# Mutating a minibinder against a bacterial DUF2262 protein

A phenylalanine on a loop stands out at this site on a bacterial DUF2262 domain-containing protein, where acidic residues mingle with hydrophobic patches. A 92-residue minibinder meets the site mainly through its fourth helix. All structures and outcomes here come from computed models of the complex, with nothing measured.

Target sequence: MTEIVNHPKLGKLKYLESPEQIHCWHGEMEGSDLGFDIILETSKLDQADADFIAQVIQNRKVYEEKALEDMREKMTTEPELFGLSKEDADNISKLEDLPFSCPQFTFYEKKEWAIIFLENEMGIGEPFGISVNYDGDELIGIYDLSDSEEI

Starting binder: MRDRELDELAARLRELGLPEALLRAAASELLYSKGRSKDTREERIARLRARLAERGPSEEAAEFFEEYLELLIDMAIIYRNVAAYYRRKERR

Structure prediction before any mutation:
């Protein structure tokens, strides 16, 4: 059974109990079936910056576009992060629309957060996708979430 | 700590012999139903059933997935969040 909380700024949040020290709250976004997640090392939501989360969600299209452009740049400099040859990465990076989709917004403590693109046309990152991680507006990493050892 | 209902679901699916198929089906349903598909709930269930028939041994398992679709989606979200959490920790 899951717990539901109505947060004054973030709306309905569904608590998903995870193993160990991971506490997940799943929220809804208008116009999106994906919603957003908050992942904390404590069950107390006060470790999350609700104002920051609300601001990112309100402007999510701007942040999605930034994440796609950060990926485009990374593909040209580090194609191996994407499991692609240099040639394939170069060809994909020149497309007007990068073939990544289904952006899932995930937030941590303070202003750390990520956009996880759940789908792409190259079949990379399955089953969980490619994560573009930020601290505020600063890109801190791009990660392939396909961990075959134990997912 | 895990949701007790999800633990019972996982145990039941292991009893039916499909734990890997469950994880793949749940992850696939998350990927197709949450972000790209405008399918109805019934269309999503039909697609999950078809995938289980391709990879699983029984219609009983497919019917069980249909009954517990919401919990399967929650499991997929949890597993994604666990993967993202540890990958973030690993890279920092």
């Amino acid at each position: 059974m899951t717990e539901i909380v109505n947060h004054p700024k973030l709306g309905k949040l569904k608590y998903l109990e995870s193993p160990e020290q991971i506490h997940c709250w799943h929220g809804e976004m208008e116009g999106s079936d994906l919603g957003f997640d908050i992942i904390l090392e404590t069950s107390k939501l006060d470790q999350a910056d609700a104002d920051f989360i609300a601001q990112v969600i309100q402007n999510r299209k701007v942040y999605e576009e930034k994440a796609l452009e950060d990926m485009r740049e990374k593909m040209t400099t580090e194609p191996e992060l994407f499991g692609l040859s240099k040639e394939d990465a170069d060809n994909i990076s020149k497309l007007e629309d990068l073939p990544f989709s289904c952006p899932q917004f995930t937030f941590y403590e303070k202003k750390e957060w990520a956009i996880i693109f759940l789908e792409n046309e190259m079949g990379i990152g399955e089953p969980f996708g490619i994560s573009v991680n930020y601290d505020g507006d600063e890109l801190i990493g791009i990660y392939d979430l396909s961990d075959s050892e134990e997912i | 700590m895990r949701d007790r209902e999800l633990d019972e679901l996982a145990a039941r699916l292991r009893e039916l012999g499909l734990p890997e198929a469950l994880l793949r089906a749940a992850a696939s349903e998350l990927l197709y139903s949450k972000g790209r598909s405008k399918d109805t709930r019934e269309e999503r269930i039909a697609r999950l059933r078809a995938r289980l028939a391709e990879r699983g041994p029984s219609e009983e398992a497919a019917e069980f997935f249909e009954e517990y679709l919401e919990l399967l989606i929650d499991m997929a979200i949890i597993y994604r969040n666990v993967a993202a959490y540890y990958r973030r920790k690993e890279r920092r």

Each step mutates the parent sequence, the best binder so far, and is compared with it. Residues belong to the binder unless marked as the target's.

1. E15A+D74N. E15 in helix 1 has no stable target contact, while D74 in helix 4 forms a salt bridge with target K14 and rests against target L16. Predicted affinity rises sharply, and this becomes the parent sequence. N74 hydrogen-bonds to target K14, and the binder shifts, bringing loop residues Y32 and S33 onto target F128 and P127. These loop contacts may explain the gain, though neither mutation can be credited alone.

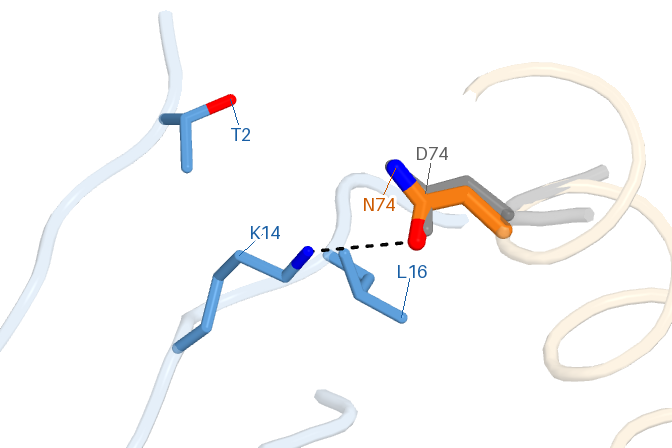
D74N near target K14 and L16, with the old side chain gray, the new one orange and target residues blue. In every panel, a dashed line is a polar contact in that particular model; the discussion ignores those that don't recur across predictions.

2. Y32F+S33V+R88F. Y32 and S33 lie against target P127 and F128, S33 also bonds to the target backbone, and R88 pairs with target E109 and E112. The set is predicted to be strongly deleterious. Packing persists, but the serine's side-chain hydrogen bonds and the arginine's salt bridges vanish, suggesting that nonpolar contact cannot replace them.

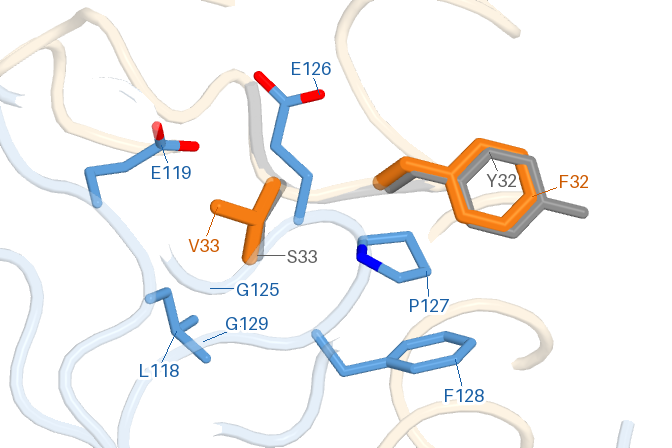
S33V and Y32F beside target L118, P127 and F128.

3. R36M+V82L. Loop residue R36 pairs backbones with target N120, and V82 in helix 4 grazes target S18, E20 and I22. Predicted affinity falls steeply. L82 makes fuller contact, but M36 only brushes target E119 and S33 loses its hydrogen bonds, so a loosened loop may be responsible.

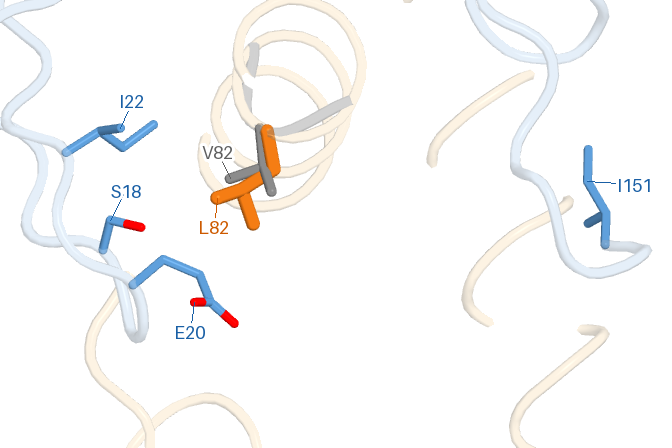
V82L near target S18, E20 and I22.

4. R2L+K34P+V82L. R2 bonds to the backbone of target E17, the K34 backbone bonds to target E119, and V82 skims target I22. Predicted affinity falls. Both hydrogen bonds disappear, probably outweighing the packing of P34 on target E119 and L82 on target I22. Proline has no backbone NH to donate.

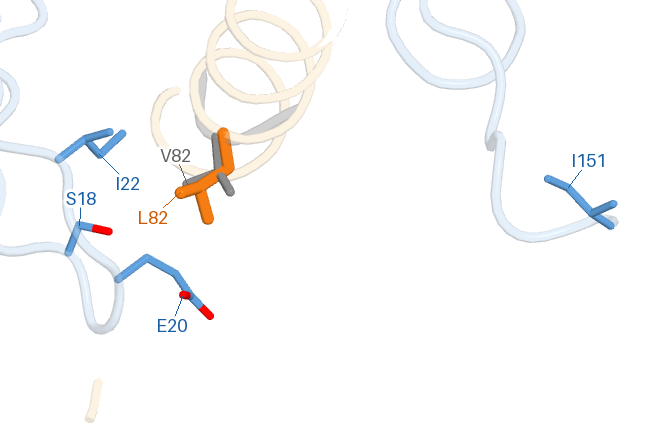
V82L with target E20, I22 and I151.

5. R2E+V82L+R91F. R2 reaches target E17, V82 sits lightly by target I22, and R91 forms a salt bridge with target E112. The combination is predicted to be highly deleterious, and no reliable complex emerges. Losing two arginines plausibly weakens attraction to this acidic surface.

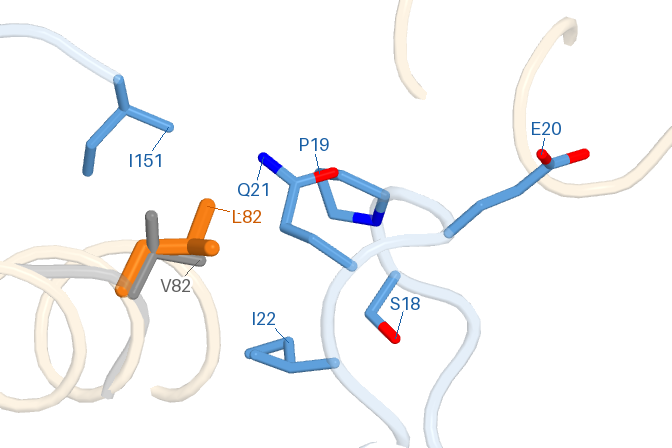
V82L among target P19, E20 and I22.

6. Y32F+K34P. Y32 covers target P127 and F128, and K34 makes its backbone bond to target E119. Predicted affinity falls a long way. F32 keeps the ring contacts, but P34 loses the bond, and neighbors S33 and G35 lose bonds to the target backbone. Proline may distort the loop, although the missing tyrosine hydroxyl could also matter.

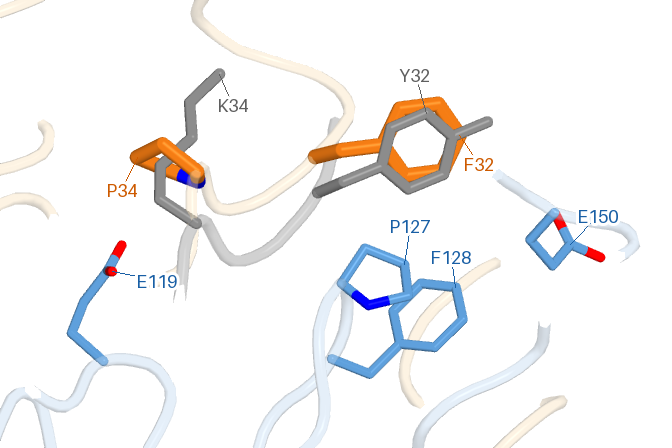
Y32F and K34P beside target E119, P127 and F128.

7. Y85F+R88M+K89R. Late in helix 4, Y85 and K89 both engage target E41, while R88 bridges to target E109 and E112. Predicted affinity falls sharply, leaving the binder's placement uncertain. Removing the hydroxyl at 85 and the charge at 88 probably deprives these glutamates of partners.

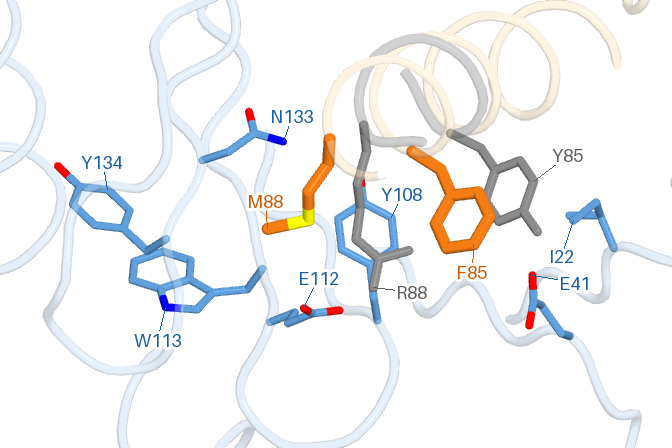
R88M and Y85F near target E41, Y108 and E112.

8. A84K+K89Q. A84 has only glancing contact with target Y108, I116 and L145, and K89 pairs with target E41. The pair is predicted to be deleterious. K84 gains a salt bridge to target D37 and hydrogen bonds to target Q104 and T106. However, Q89 gives up its bridge and Y32 leaves the target, losses that seem to outweigh the gains.

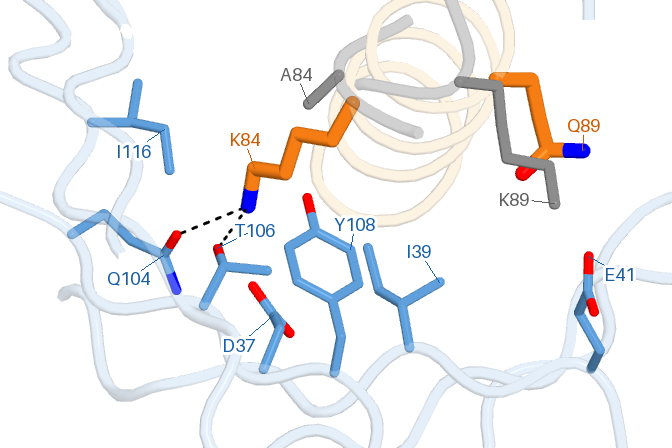
A84K and K89Q with target D37, E41, Q104 and T106.

9. E42R+I77E. E42 in helix 3 sits close to the like-charged target D33, and I77 nestles against target L16 and H26. A large fall in predicted affinity follows. R42 pairs with target D33 and E77 bonds to target H26, but the new carboxylate approaches target D37. Repulsion there, along with reduced loop packing, is a likely cost.

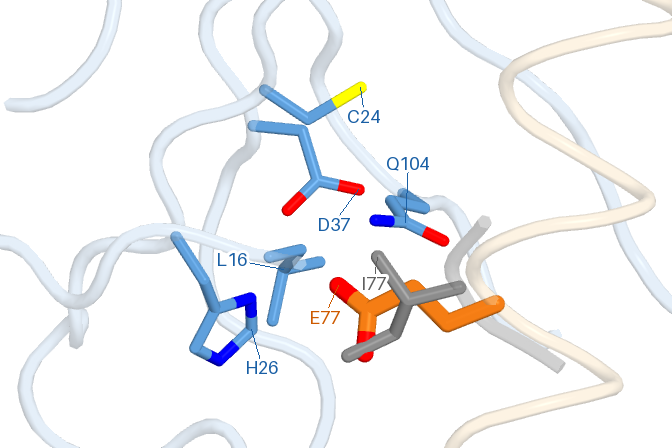
I77E near target L16, H26 and D37.

10. E42P+A83Y+A84I. The E42 backbone bonds to target D33, A83 meets target F128, and A84 grazes target I116. These mutations are predicted to be strongly deleterious. Y83 adds contact with target L145 and I84 presses on target I116, yet P42 loses the bond and S33 releases target P127. Added bulk may displace the loop.

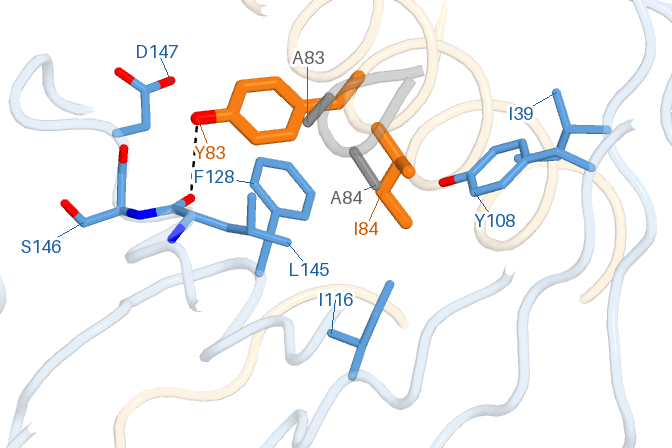
A83Y and A84I beside target I116, F128 and L145.

11. R41A+V82Q+K89R. R41 in helix 3 hydrogen-bonds to target D33 and leans on target L34, V82 brushes target I22, and K89 bridges to target E41. Predicted affinity falls. Q82 settles against target P19 and I22, but this apparently cannot compensate as A41 and R89 lose their predecessors' polar contacts.

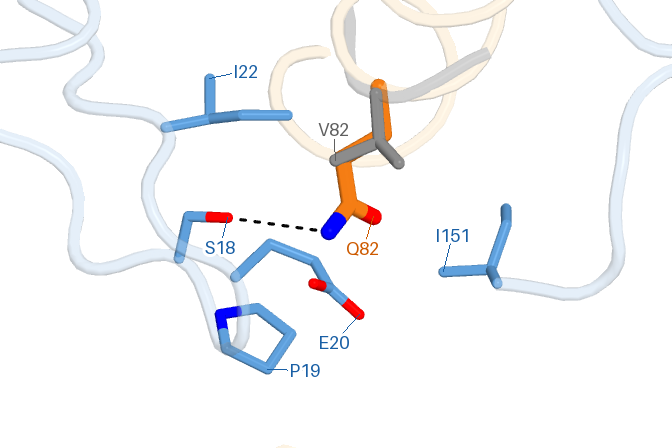
V82Q near target P19 and I22.

12. I78T+V82Q. I78 contacts target L16, S18 and C24, with V82 a helix turn away, just reaching target I22. Predicted affinity falls greatly, and the model finds no dependable binding position. Polar replacements may suit this partly hydrophobic patch poorly.

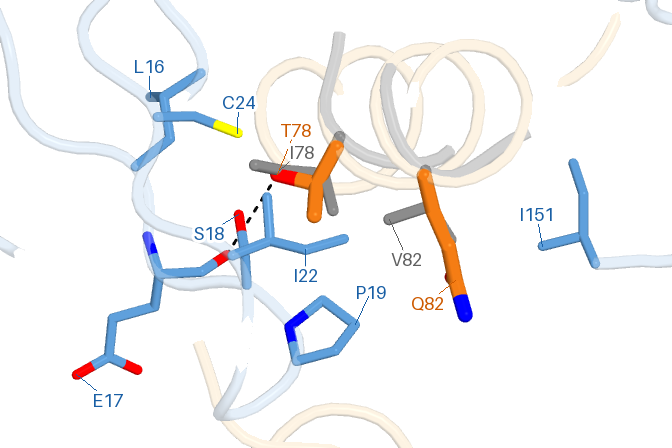
I78T and V82Q with target L16, S18, I22 and C24.

13. S33G+D39K. S33 bonds to the backbone of target L118 and P127, while loop residue D39 scarcely meets target C102 and E119. The change is predicted to be severely deleterious, with no trustworthy docking. Glycine removes the hydroxyl and adds flexibility, which could unsettle the loop, but its effect is not isolated.

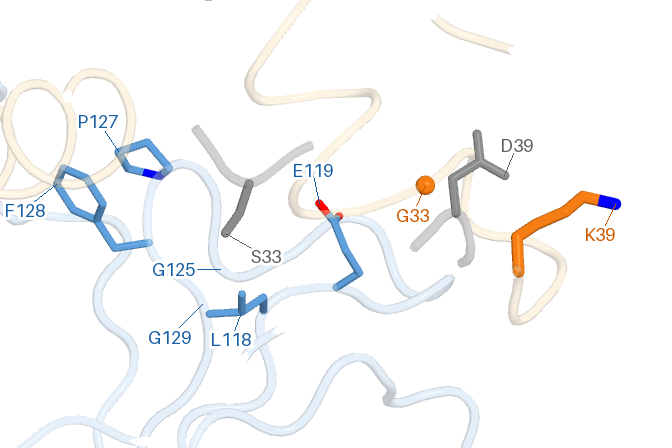
S33G and D39K, overlaid on the parent's pose, near target L118, E119 and P127.

14. Y79F+R87K+R92L. Y79 touches target F128 and I151, R87 lies along target Y143 and L145 and pairs with target D147, and R92 skims target Y143. Predicted affinity falls steeply. The complex cannot be modelled with confidence, so contacts offer no explanation, and two of the three mutations are chemically mild.

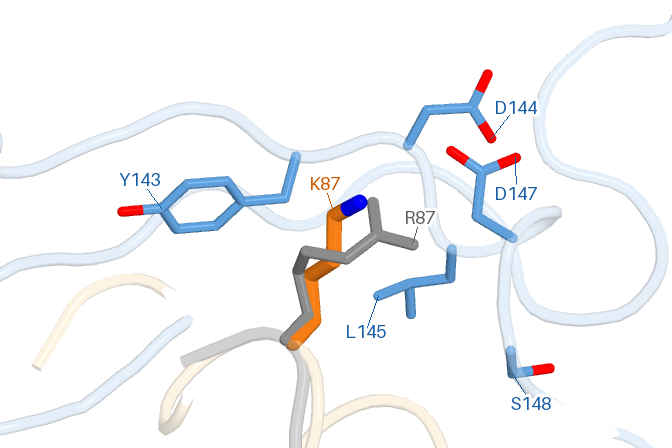
R87K near target Y143, L145 and D147.

15. M1S+K34R+R87D. M1 has no lasting contact, K34 bonds through its backbone to target E119, and R87 engages target Y143, L145 and D147. The set is predicted to be beneficial and becomes the parent sequence. R34 preserves the backbone bond, while D87 retains only target L145. Elsewhere, K38 gains target S101 and V82 gains target P19 and I22. This packing may offset the salt bridges lost at 87 and 89, but the responsible mutation is unknown.

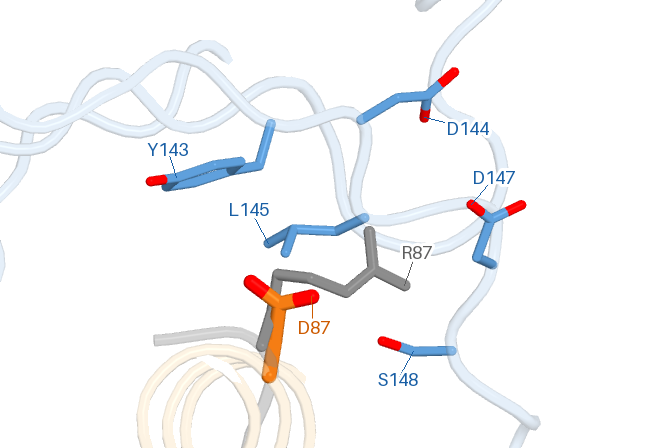
R87D beside target Y143, L145 and D147.

16. I77L+D87K. I77 rests on target L16 and H26, and D87 on target L145. Predicted affinity falls sharply. K87 restores the bridge to target D147, but L77 leaves its patch and Y32 loses target P127 and F128. Isoleucine's branching may fit better, though the two mutations cannot be separated.

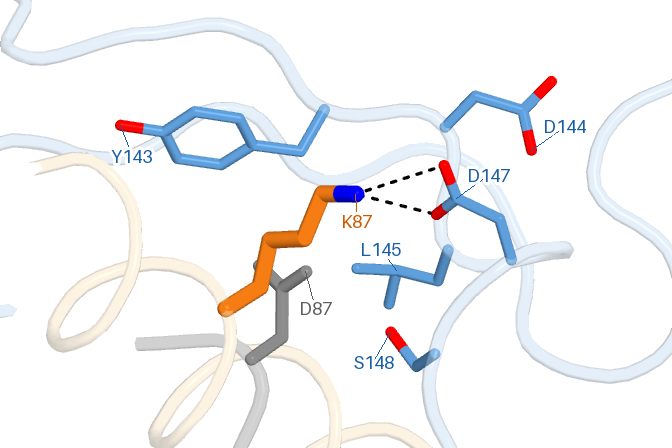
D87K with target Y143, L145 and D147.

17. R2A+E42P+Y85R. R2, the E42 backbone and Y85 hydrogen-bond to target E17, D33 and E41, respectively. The trio is predicted to be highly deleterious, and no convincing bound arrangement appears. Lost hydrogen bonds and removal of the ring from target I22 are possible causes.

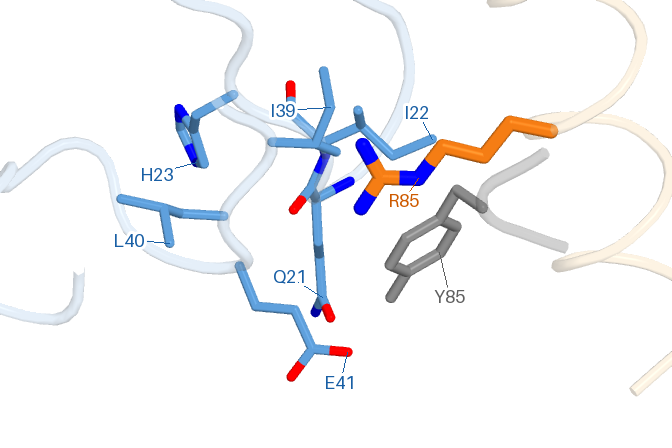
Y85R, overlaid on the parent's pose, near target I22 and E41.

18. E42K+R44I+A83P. E42 contacts target D33, R44 forms a salt bridge with target E119, and A83 abuts target F128. Predicted affinity falls heavily. The binder shifts, K42 hardly reaches target D33, I44 loses contact and Y32 disengages. P83 still meets target F128, but proline probably strains helix 4.

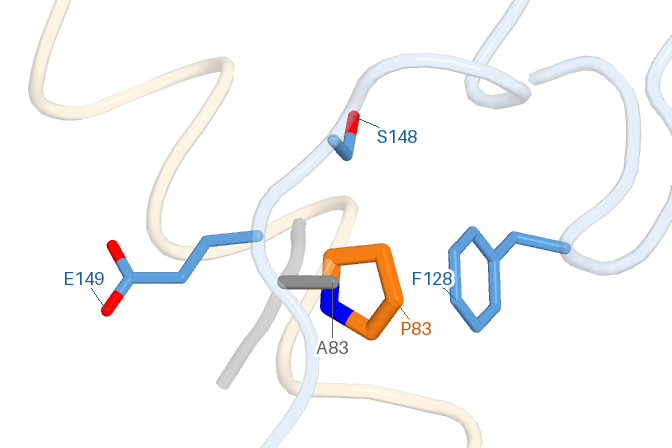
A83P near target F128, S148 and E149.

The best design comes from step 15 and carries M1S+E15A+K34R+D74N+R87D. Its predicted affinity is far above that of the starting binder, and its interface is modelled with confidence.

Final binder: SRDRELDELAARLRALGLPEALLRAAASELLYSRGRSKDTREERIARLRARLAERGPSEEAAEFFEEYLELLINMAIIYRNVAAYYDRKERR

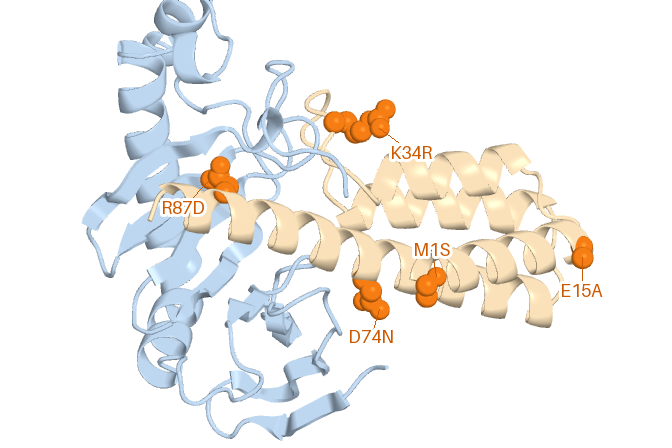
The final complex, with the target pale blue, the binder pale orange and side chains that differ from the start as orange spheres.

The predictions favor a binder that holds this target with both a loop and a helix. In the loop, they favor an aromatic Y32 against target P127 and F128, a small hydrogen-bonding S33, and a backbone at 34–37 able to bond with target E119, N120 and G123. Nearby, R41 and the E42 backbone hold target D33, while R44 pairs with target E119.

Along helix 4, the favored pattern is a neutral amide at 74, isoleucines at 77 and 78 over target L16, and small residues at 82–84. The target's acids call for donors and positive charges: R80 and N81 for target D37, Y85 for target E41, and R88 for target E109 and E112. A positive charge at 87 appears dispensable.

Because mutations always came in groups, these preferences are inferences. The predictions disfavor sets that introduce interface prolines, add bulk at 82–84, put polar residues at 77 or 78, or strip partners from the target's glutamates. Above all, they disfavor new helix contacts that come at the expense of the loop.